Target, a mitogen-activated protein kinase from Mucoromycota (possibly a single domain): MSSMSVQDAVETLSFPYYDQGLKAVAISDRDGVTLVKCLSSTASPSILEQVLPTTFAVANAQASKLGLKKNKSIVSIFGLHQVVQLDQSPLIITMVANAHANTGALLDLGNALKEITQVIVNAMQKQQAGNGGVV

Starting antibody Fv: VH: EVQLVESGGSVVQPGRALRLSCAASGITAIPLGTYWVRQAPGKGLEWLGVIFDVSNSTYYADSVKGRFTISRDNSKNTLYLQMNSLRIEDTAVYYCAKFIFDLTSSSPYSDVWGQGTTVTVSS VL: QSVLTQPRSVSGSPGQSVTISCTGTSSDVGYLDKVSWYQQHPGKAPKFMIYDVSNRASGVPDRFSGSKSGNTASLIISGLQAEDEADYYCSSYLNYAQLVFGGGTQLTVL

Predicted structure:
């Protein structure tokens, strides 16, 4: 699967959200390696720091200890921004938006992105099976 | 396997309104957006506008902005193009087209078109 | 005037290669890496052939290819066949929501 095809699908779905306060979308592994990165035309590239997915991996592991099974998403709301992150193990979907952006709309976008991200996950699982690893 | 069928084209007088439909069917790929294109007799293709599947956001060409509206009825998998204040220059074949992302394809990004419906605006 | 300029017509003989160009200004066609190509036979809907400059749509023969140099995208048809006689349109995004089409090129196979 070409990464350009996945990149274009993510860009297409994300584009209408930039007028609704979305600034950036990334799909990365839990070590912070970015596989897909989309920025609004006005966003600084620095708004997507590699620490965001690594922080989510730790926080989500802790949230999953609440006795309600594995946590699926975390919404972090700050003074000027919100960060909406979804677990698509072994990948993480990260969205950064204005603090007052509609969180429910961002979660809807995130759920659509999970379907697209599954292509990457399937390719990684095929590679892991060929190496004898477990994912 | 996604199929699109346009309907609703007819002969109407200038100043009237007309609503076109675009019915979608087929096994679900990930839909990205659906757009309208028209082609006047002997002319090229003209993009008119789009509605995005997840956000329901709409965007229009300047030539039709304010007169045409795209809407969707998700319960029927049907897209509509409402055309108001029709003019003679709106005479064309109207196509709907859909961007999809198909996880089962070696070329997963694709663009599916209907066969068109004809609108004639004349006195 | 379309922001994407195509030649009005091109011709070639069976077995030869032809190139159809699609030229814009860099400021007007800032997404030349998003150029798509469509084939349209008379009385038929356009058929999606190439996207993102060079990616073939599903089911499109290898003899159709795309490239870009500077402000010009090109559709290259090798091994020309009679069935390739059609109108060809390029399109590009002004942004991810708004498409623009070229004026179209009539390909004649002699």
């Amino acid at each position: 699967m070409s990464s350009m095809s996945v990149q274009d699908a993510v860009e297409t779905l994300s584009f209408p959200y930039y007028d609704q306060g979305l600034k950036a979308v990334a799909i990365s592994d839990r070590d912070g390696v970015t596989l897909v990165k989309c920025l609004s035309s006005t966003a600084s590239p620095s708004i997507l720091e590699q620490v965001l997915p690594t922080t989510f991996a730790v926080a989500n592991a802790q949230a999953s200890k609440l006795g309600l099974k594995k946590n699926k998403s975390i919404v972090s709301i700050f003074g000027l921004h919100q960060v909406v992150q979804l677990d698509q193990s072994p990948l993480i979907i990260t969205m950064v938006a204005n603090a007052h952006a509609n969180t429910g709309a961002l979660l809807d976008l995130g759920n659509a992105l999970k379907e697209i991200t599954q292509v990457i996950v399937n390719a990684m699982q095929k590679q892991q099976a060929g190496n004898g690893g477990v994912v | 396997e996604v199929q699109l069928v346009e309907s609703g084209g007819s002969v109407v007088q200038p100043g009237r309104a007309l609503r076109l439909s675009c019915a979608a069917s087929g096994i679900t790929a990930i839909p990205l957006g659906t757009y309208w294109v028209r082609q006047a007799p002997g002319k090229g293709l003209e993009w008119l506008g789009v509605i995005f599947d997840v956000s329901n956001s709409t965007y229009y060409a300047d030539s039709v902005k304010g007169r045409f509206t795209i809407s969707r009825d998700n319960s029927k998998n049907t897209l509509y193009l409402q055309m108001n204040s029709l003019r003679i220059e709106d005479t064309a074949v109207y196509y709907c087209a859909k961007f999809i992302f198909d996880l089962t394809s070696s070329s997963p990004y694709s663009d599916v078109w209907g066969q068109g419906t004809t609108v004639t605006v004349s006195s | 005037q379309s922001v994407l300029t195509q030649p009005r017509s091109v011709s070639g003989s069976p077995g030869q290669s032809v190139t159809i160009s699609c030229t814009g200004t860099s400021s007007d066609v800032g997404y030349l890496d998003k150029v798509s190509w469509y084939q349209q036979h008379p009385g038929k809907a356009p058929k999606f052939m190439i996207y993102d400059v060079s990616n073939r749509a599903s089911g499109v023969p290898d003899r159709f290819s795309g490239s870009k140099s500077g402000n010009t995208a090109s559709l290259i048809i090798s091994g020309l066949q009679a069935e390739d006689e059609a109108d060809y349109y390029c399109s590009s995004y002004l942004n991810y929501a708004q498409l623009v089409f070229g004026g179209g090129t009539q390909l004649t196979v002699l």

The site was a largely helical surface spanning target S5 to Y17 and A112 to V119. It combined hydrophobic residues such as L13, F15 and I116 with the acidic D8, E11 and E115. Numbering runs sequentially along each chain, not by an antibody scheme. All structures and changes in binding were computed, and none was confirmed by measurement.

## Variant 1

Heavy-chain P108Q + light-chain Y96R replaced a proline resting on target M1 and a tyrosine lying against target E11 and F15. In silico, the pair raised affinity, and it became the parent.

Light-chain R96 formed salt bridges with target D8 and E11 and packed against T12 and F15, while heavy-chain Q108 only grazed target S5. A positive charge plausibly suited this acidic patch, though neither substitution was tried alone.

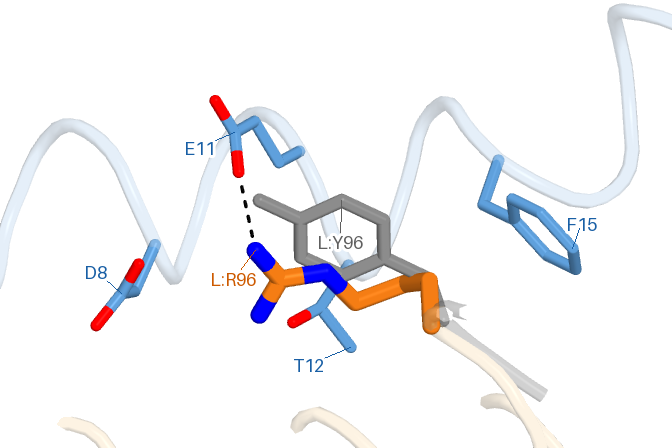
Light-chain Y96R beside target D8, E11, T12 and F15, with the old side chain gray, the new one orange and target residues blue. Each close-up shows one of several predicted models, with close polar atoms joined by dashes; the discussion ignores those that don't recur across predictions.

## Variant 2

Heavy-chain G33Y added a ring in CDR-H1, where glycine had made no steady target contact. The prediction was stronger binding, and the substitution was carried forward.

The tyrosine packed against target T12, probably filling unused space. Heavy-chain Q108 and Y109 also gained hydrogen bonds to target S5, although light-chain R96 lost its salt bridge to target D8.

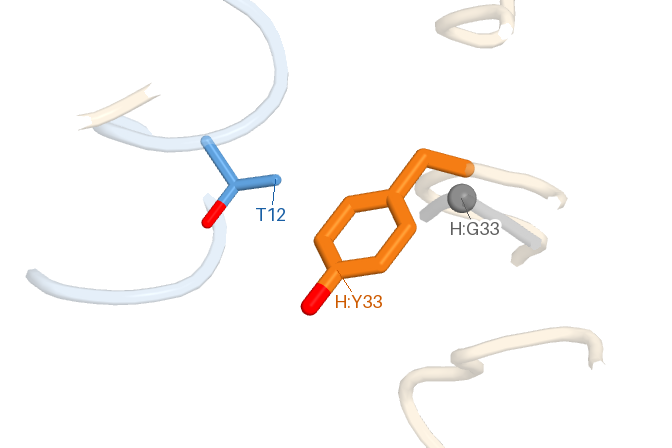
Heavy-chain G33Y beside target T12.

## Variant 3

Heavy-chain P31V + S55W changed a proline that brushed target L13 and a serine seated against target P16 and Y17. Predicted affinity fell sharply, so the parent stayed.

No reliable pose emerged. Tryptophan may have been too large for the serine's place, or losing proline may have loosened CDR-H1.

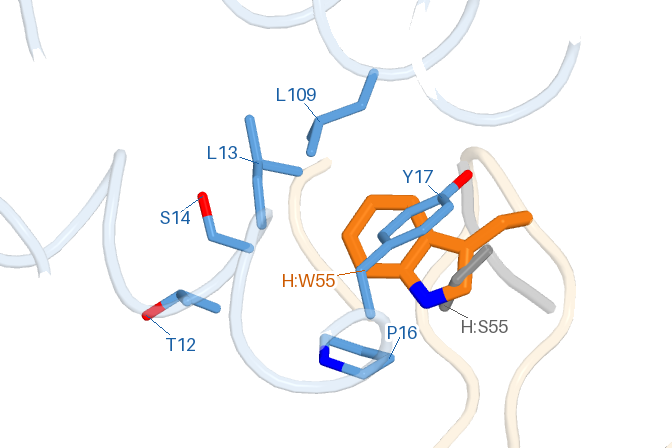
Heavy-chain S55W near target L13, P16 and Y17.

## Variant 4

Heavy-chain F52Q + light-chain R96W replaced a ring touching target T12, F15 and P16 and an arginine touching target F15. Modelled affinity decreased greatly relative to the parent, and both were dropped.

The complex could not be placed with confidence. Lost aromatic packing and a bulky, uncharged group near the acidic patch were both possible causes.

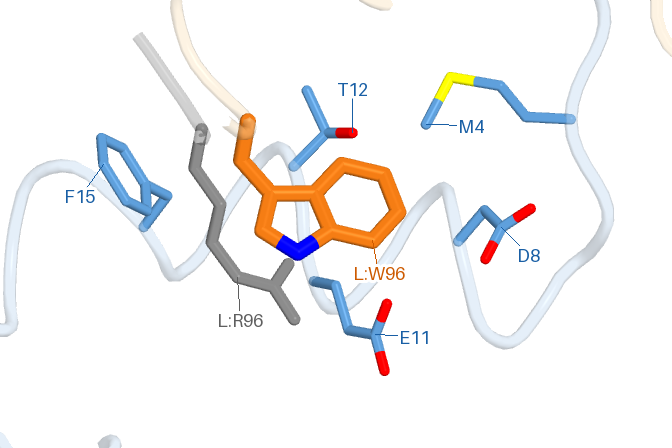
Light-chain R96W near target D8, E11, T12 and F15.

## Variant 5

Heavy-chain S105D introduced a charge at a CDR-H3 position with no steady target contact. Variant and parent were predicted to bind about equally, so the parent was kept.

The aspartate found no partner either, which probably explained the lack of effect. Heavy-chain F101 lost contact with target V119 at no evident cost.

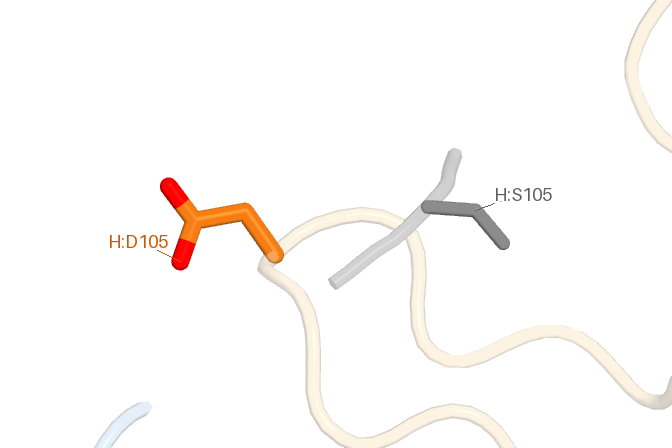
Heavy-chain S105D, with the old binder laid onto the new pose and no target residue close enough to draw.

## Variant 6

Heavy-chain L103Q + light-chain A97E altered residues packed against target V119 and F15, respectively. Per the model, the pair probably lowered affinity a great deal, and it was discarded.

No dependable pose was found. Both substitutions put polar groups where nonpolar ones had met hydrophobic surface, and the glutamate may also have been repelled by target E11.

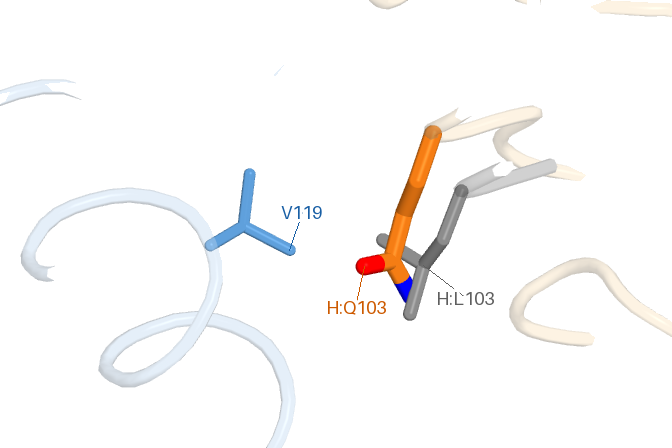
Heavy-chain L103Q near target V119.

## Variant 7

Heavy-chain I30L + Q108R changed an isoleucine against target E115 and I116 and a glutamine hydrogen-bonded to target S5. In silico, affinity was essentially unaltered, and the parent remained.

The leucine kept both contacts, while the arginine lay against target M1 and S5 without the hydrogen bond. That bond therefore seemed dispensable.

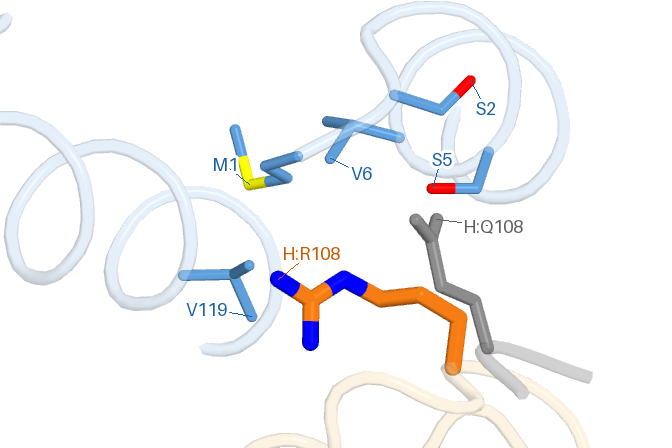
Heavy-chain Q108R near target M1, S5 and V6.

## Variant 8

Heavy-chain I30L + D53E paired the same substitution beside target E115 and I116 with one at an aspartate that only skimmed target L13. Binding was expected to strengthen, and this variant became the parent.

The leucine now packed on target I116 alone, and the glutamate still only skimmed L13. In CDR-H3, heavy-chain L103 reached target E115 and heavy-chain S107 gained a backbone hydrogen bond to target S5. Heavy-chain F101 lost target V119, and heavy-chain Q108 lost its hydrogen bond. Variant 7 hinted that I30L was not sufficient, but the contacts did not clearly explain the gain.

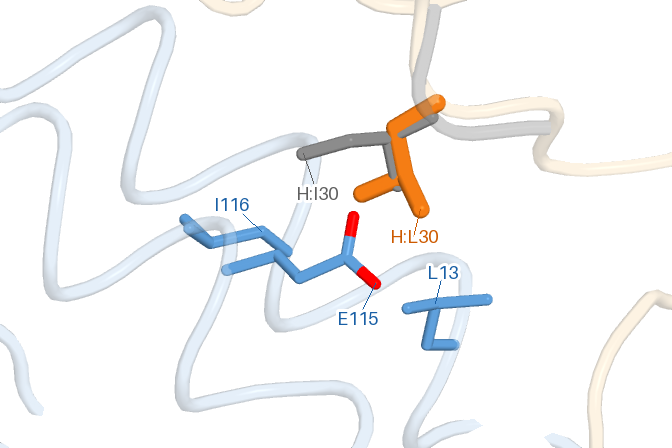
Heavy-chain I30L beside target L13, E115 and I116.

## Variant 9

Heavy-chain S55D + light-chain R96V replaced two contact residues. The serine had packed against target P16 and Y17, with a backbone hydrogen bond to Y17, and the arginine had covered target F15 and formed a salt bridge with E11. Computed affinity dropped steeply, and the pair was set aside.

The aspartate kept the packing but exchanged the Y17 bond for one to target Q20. The valine touched only F15. Either the disturbed CDR-H2 fit or the shorter, uncharged light-chain residue could have been responsible.

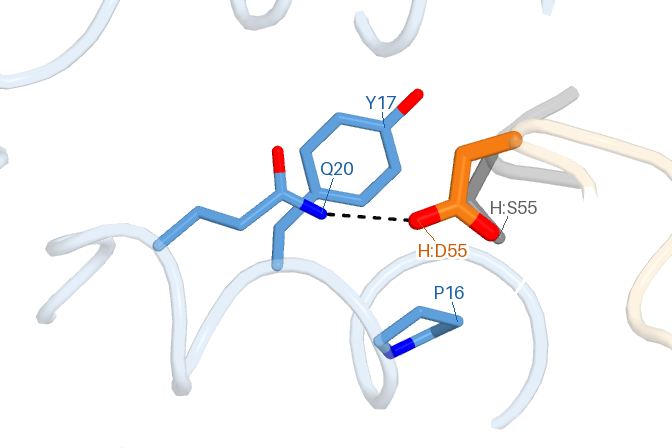
Heavy-chain S55D beside target P16, Y17 and Q20.

## Variant 10

Heavy-chain Y109L + light-chain R96Y removed a tyrosine that packed on target S5 and A9 and hydrogen-bonded to their backbone, along with the arginine at target E11 and F15. Predicted affinity roughly matched the parent's, and neither was adopted.

The leucine packed on target S5 and D8, and the restored light-chain tyrosine covered E11 and F15. Packing apparently could stand in for the polar bonds, so the E11 salt bridge did not look essential.

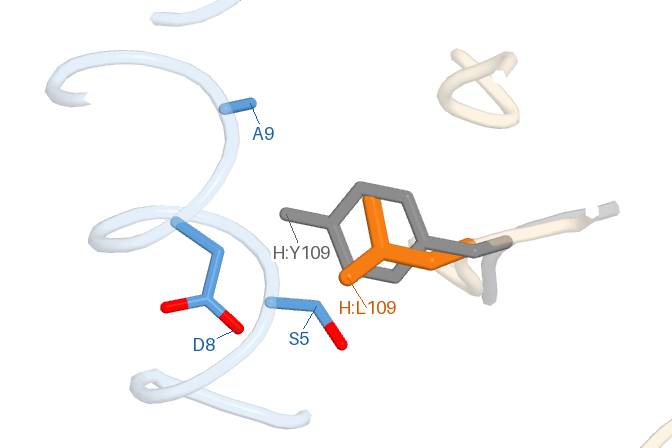
Heavy-chain Y109L beside target S5, D8 and A9.

## Variant 11

Heavy-chain F52Y added a hydroxyl to the ring lying on target T12 and P16. The model had variant and parent binding about the same, so phenylalanine stayed.

Tyrosine made the same contacts and no new hydrogen bond, suggesting that the ring did the work.

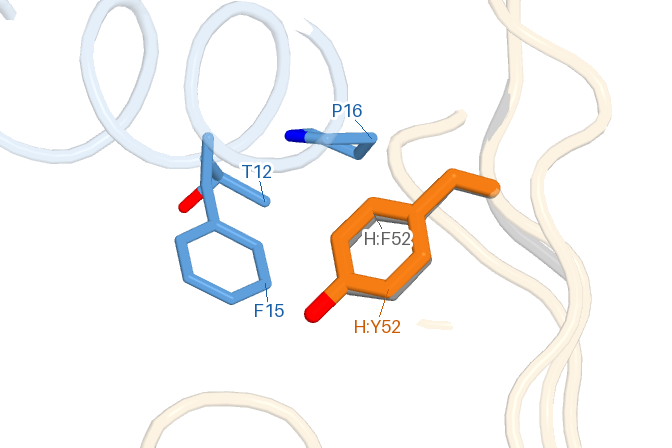
Heavy-chain F52Y beside target T12, F15 and P16.

## Variant 12

Light-chain K34Y replaced the lysine that formed a salt bridge with target D8. Per the model, this probably cut affinity severely, and the lysine was retained.

The variant had no trustworthy pose. Light-chain D52 also sat near target D8, so the lysine may have both anchored the target and offset repulsion between the two acids. The ring's bulk may have contributed.

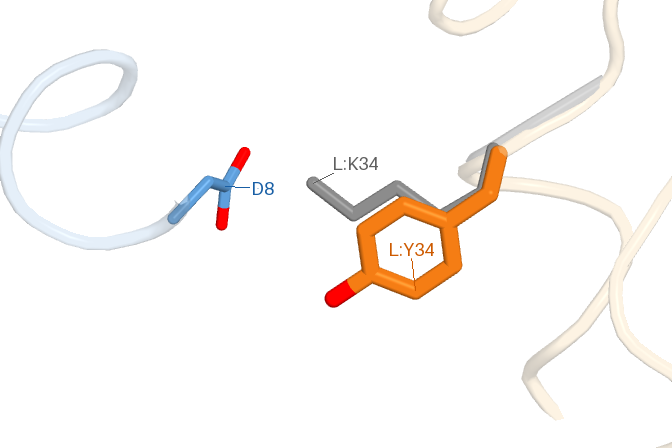
Light-chain K34Y near target D8, with the variant laid onto the earlier design's pose.

## Variant 13

Heavy-chain S107A removed the hydroxyl from a residue whose backbone hydrogen-bonded to target S5. In silico, affinity hardly moved, and the parent was kept.

Alanine preserved the bond, which needed no side chain and likely accounted for the tolerance.

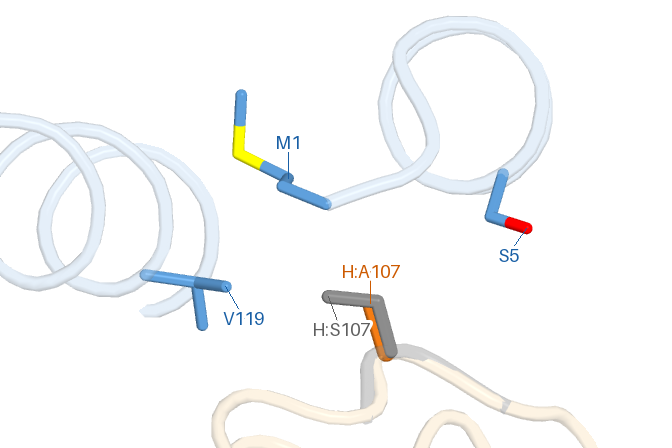
Heavy-chain S107A near target M1, S5 and V119.

## Variant 14

Heavy-chain L32I + V54M reshaped a leucine against target A9, T12 and L13 and a valine against target D108 and A112. The prediction was much weaker binding, and the pair went no further.

The methionine kept the valine's contacts, but the isoleucine lost A9. Heavy-chain F52, F101 and L103 lost target T12, V6 and V119, respectively. New polar bonds to target D8 evidently did not compensate, suggesting that this hydrophobic surface demanded a close fit.

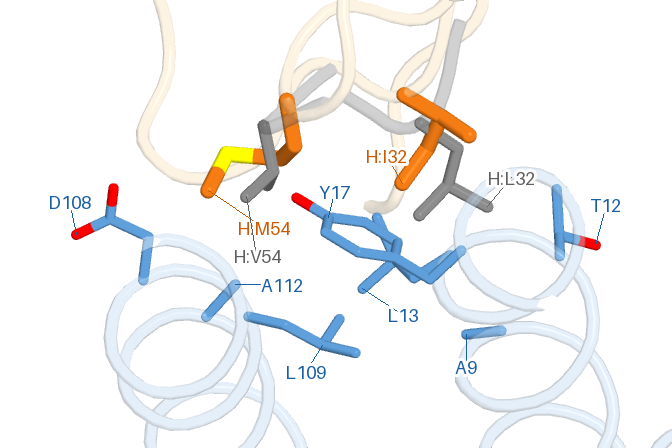
Heavy-chain L32I + V54M near target A9, T12, L13, D108 and A112.

## Variant 15

Heavy-chain S55G + S106H changed the serine at target P16 and Y17 and another with no steady target contact. Modelled affinity was far lower, and the parent stood.

The pose shifted, with the glycine scarcely reaching Y17 and the histidine finding no steady partner. Lost packing and a more flexible CDR-H2 were plausible causes, though the histidine could not be excluded.

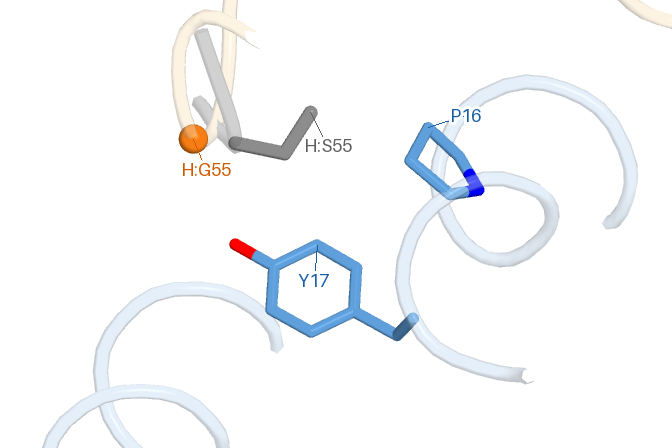
Heavy-chain S55G near target P16 and Y17.

## The final design

The best design was variant 8, carrying heavy-chain I30L + G33Y + D53E + P108Q and light-chain Y96R. It had a confidently modelled interface and was predicted to bind far better than the start.

Final sequence: VH: EVQLVESGGSVVQPGRALRLSCAASGITALPLYTYWVRQAPGKGLEWLGVIFEVSNSTYYADSVKGRFTISRDNSKNTLYLQMNSLRIEDTAVYYCAKFIFDLTSSSQYSDVWGQGTTVTVSS VL: QSVLTQPRSVSGSPGQSVTISCTGTSSDVGYLDKVSWYQQHPGKAPKFMIYDVSNRASGVPDRFSGSKSGNTASLIISGLQAEDEADYYCSSYLNRAQLVFGGGTQLTVL

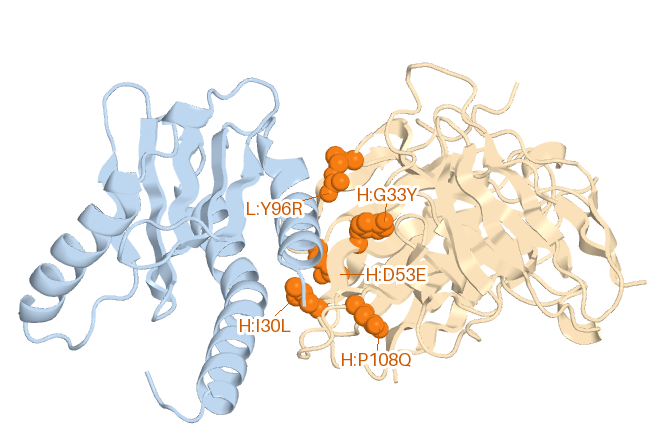
The whole final complex, with the target pale blue, the binder pale orange and side chains that differ from the start as orange spheres.

The predictions favored close nonpolar packing across the target helices. Heavy-chain L32 and Y33 covered target T12, with an aromatic ring at heavy-chain 52 extending to P16. Heavy-chain L30, V54, F101 and L103 covered target I116, A112, V6 and V119, while heavy-chain Y59 and light-chain A97 met target F15.

At the acidic patch, they favored light-chain K34 opposite target D8 and a large residue at light-chain 96, arginine or tyrosine, by target E11 and F15. Serine was preferred at heavy-chain 55: every replacement fared much worse, though always alongside another substitution. Heavy-chain 105 and 107 to 109 appeared more forgiving.

The clearest thing to avoid was replacing light-chain K34 with an uncharged ring. On evidence from paired substitutions only, the predictions also disfavored polar groups at heavy-chain 52 and 103 or light-chain 97, and reshaping heavy-chain L32 and V54.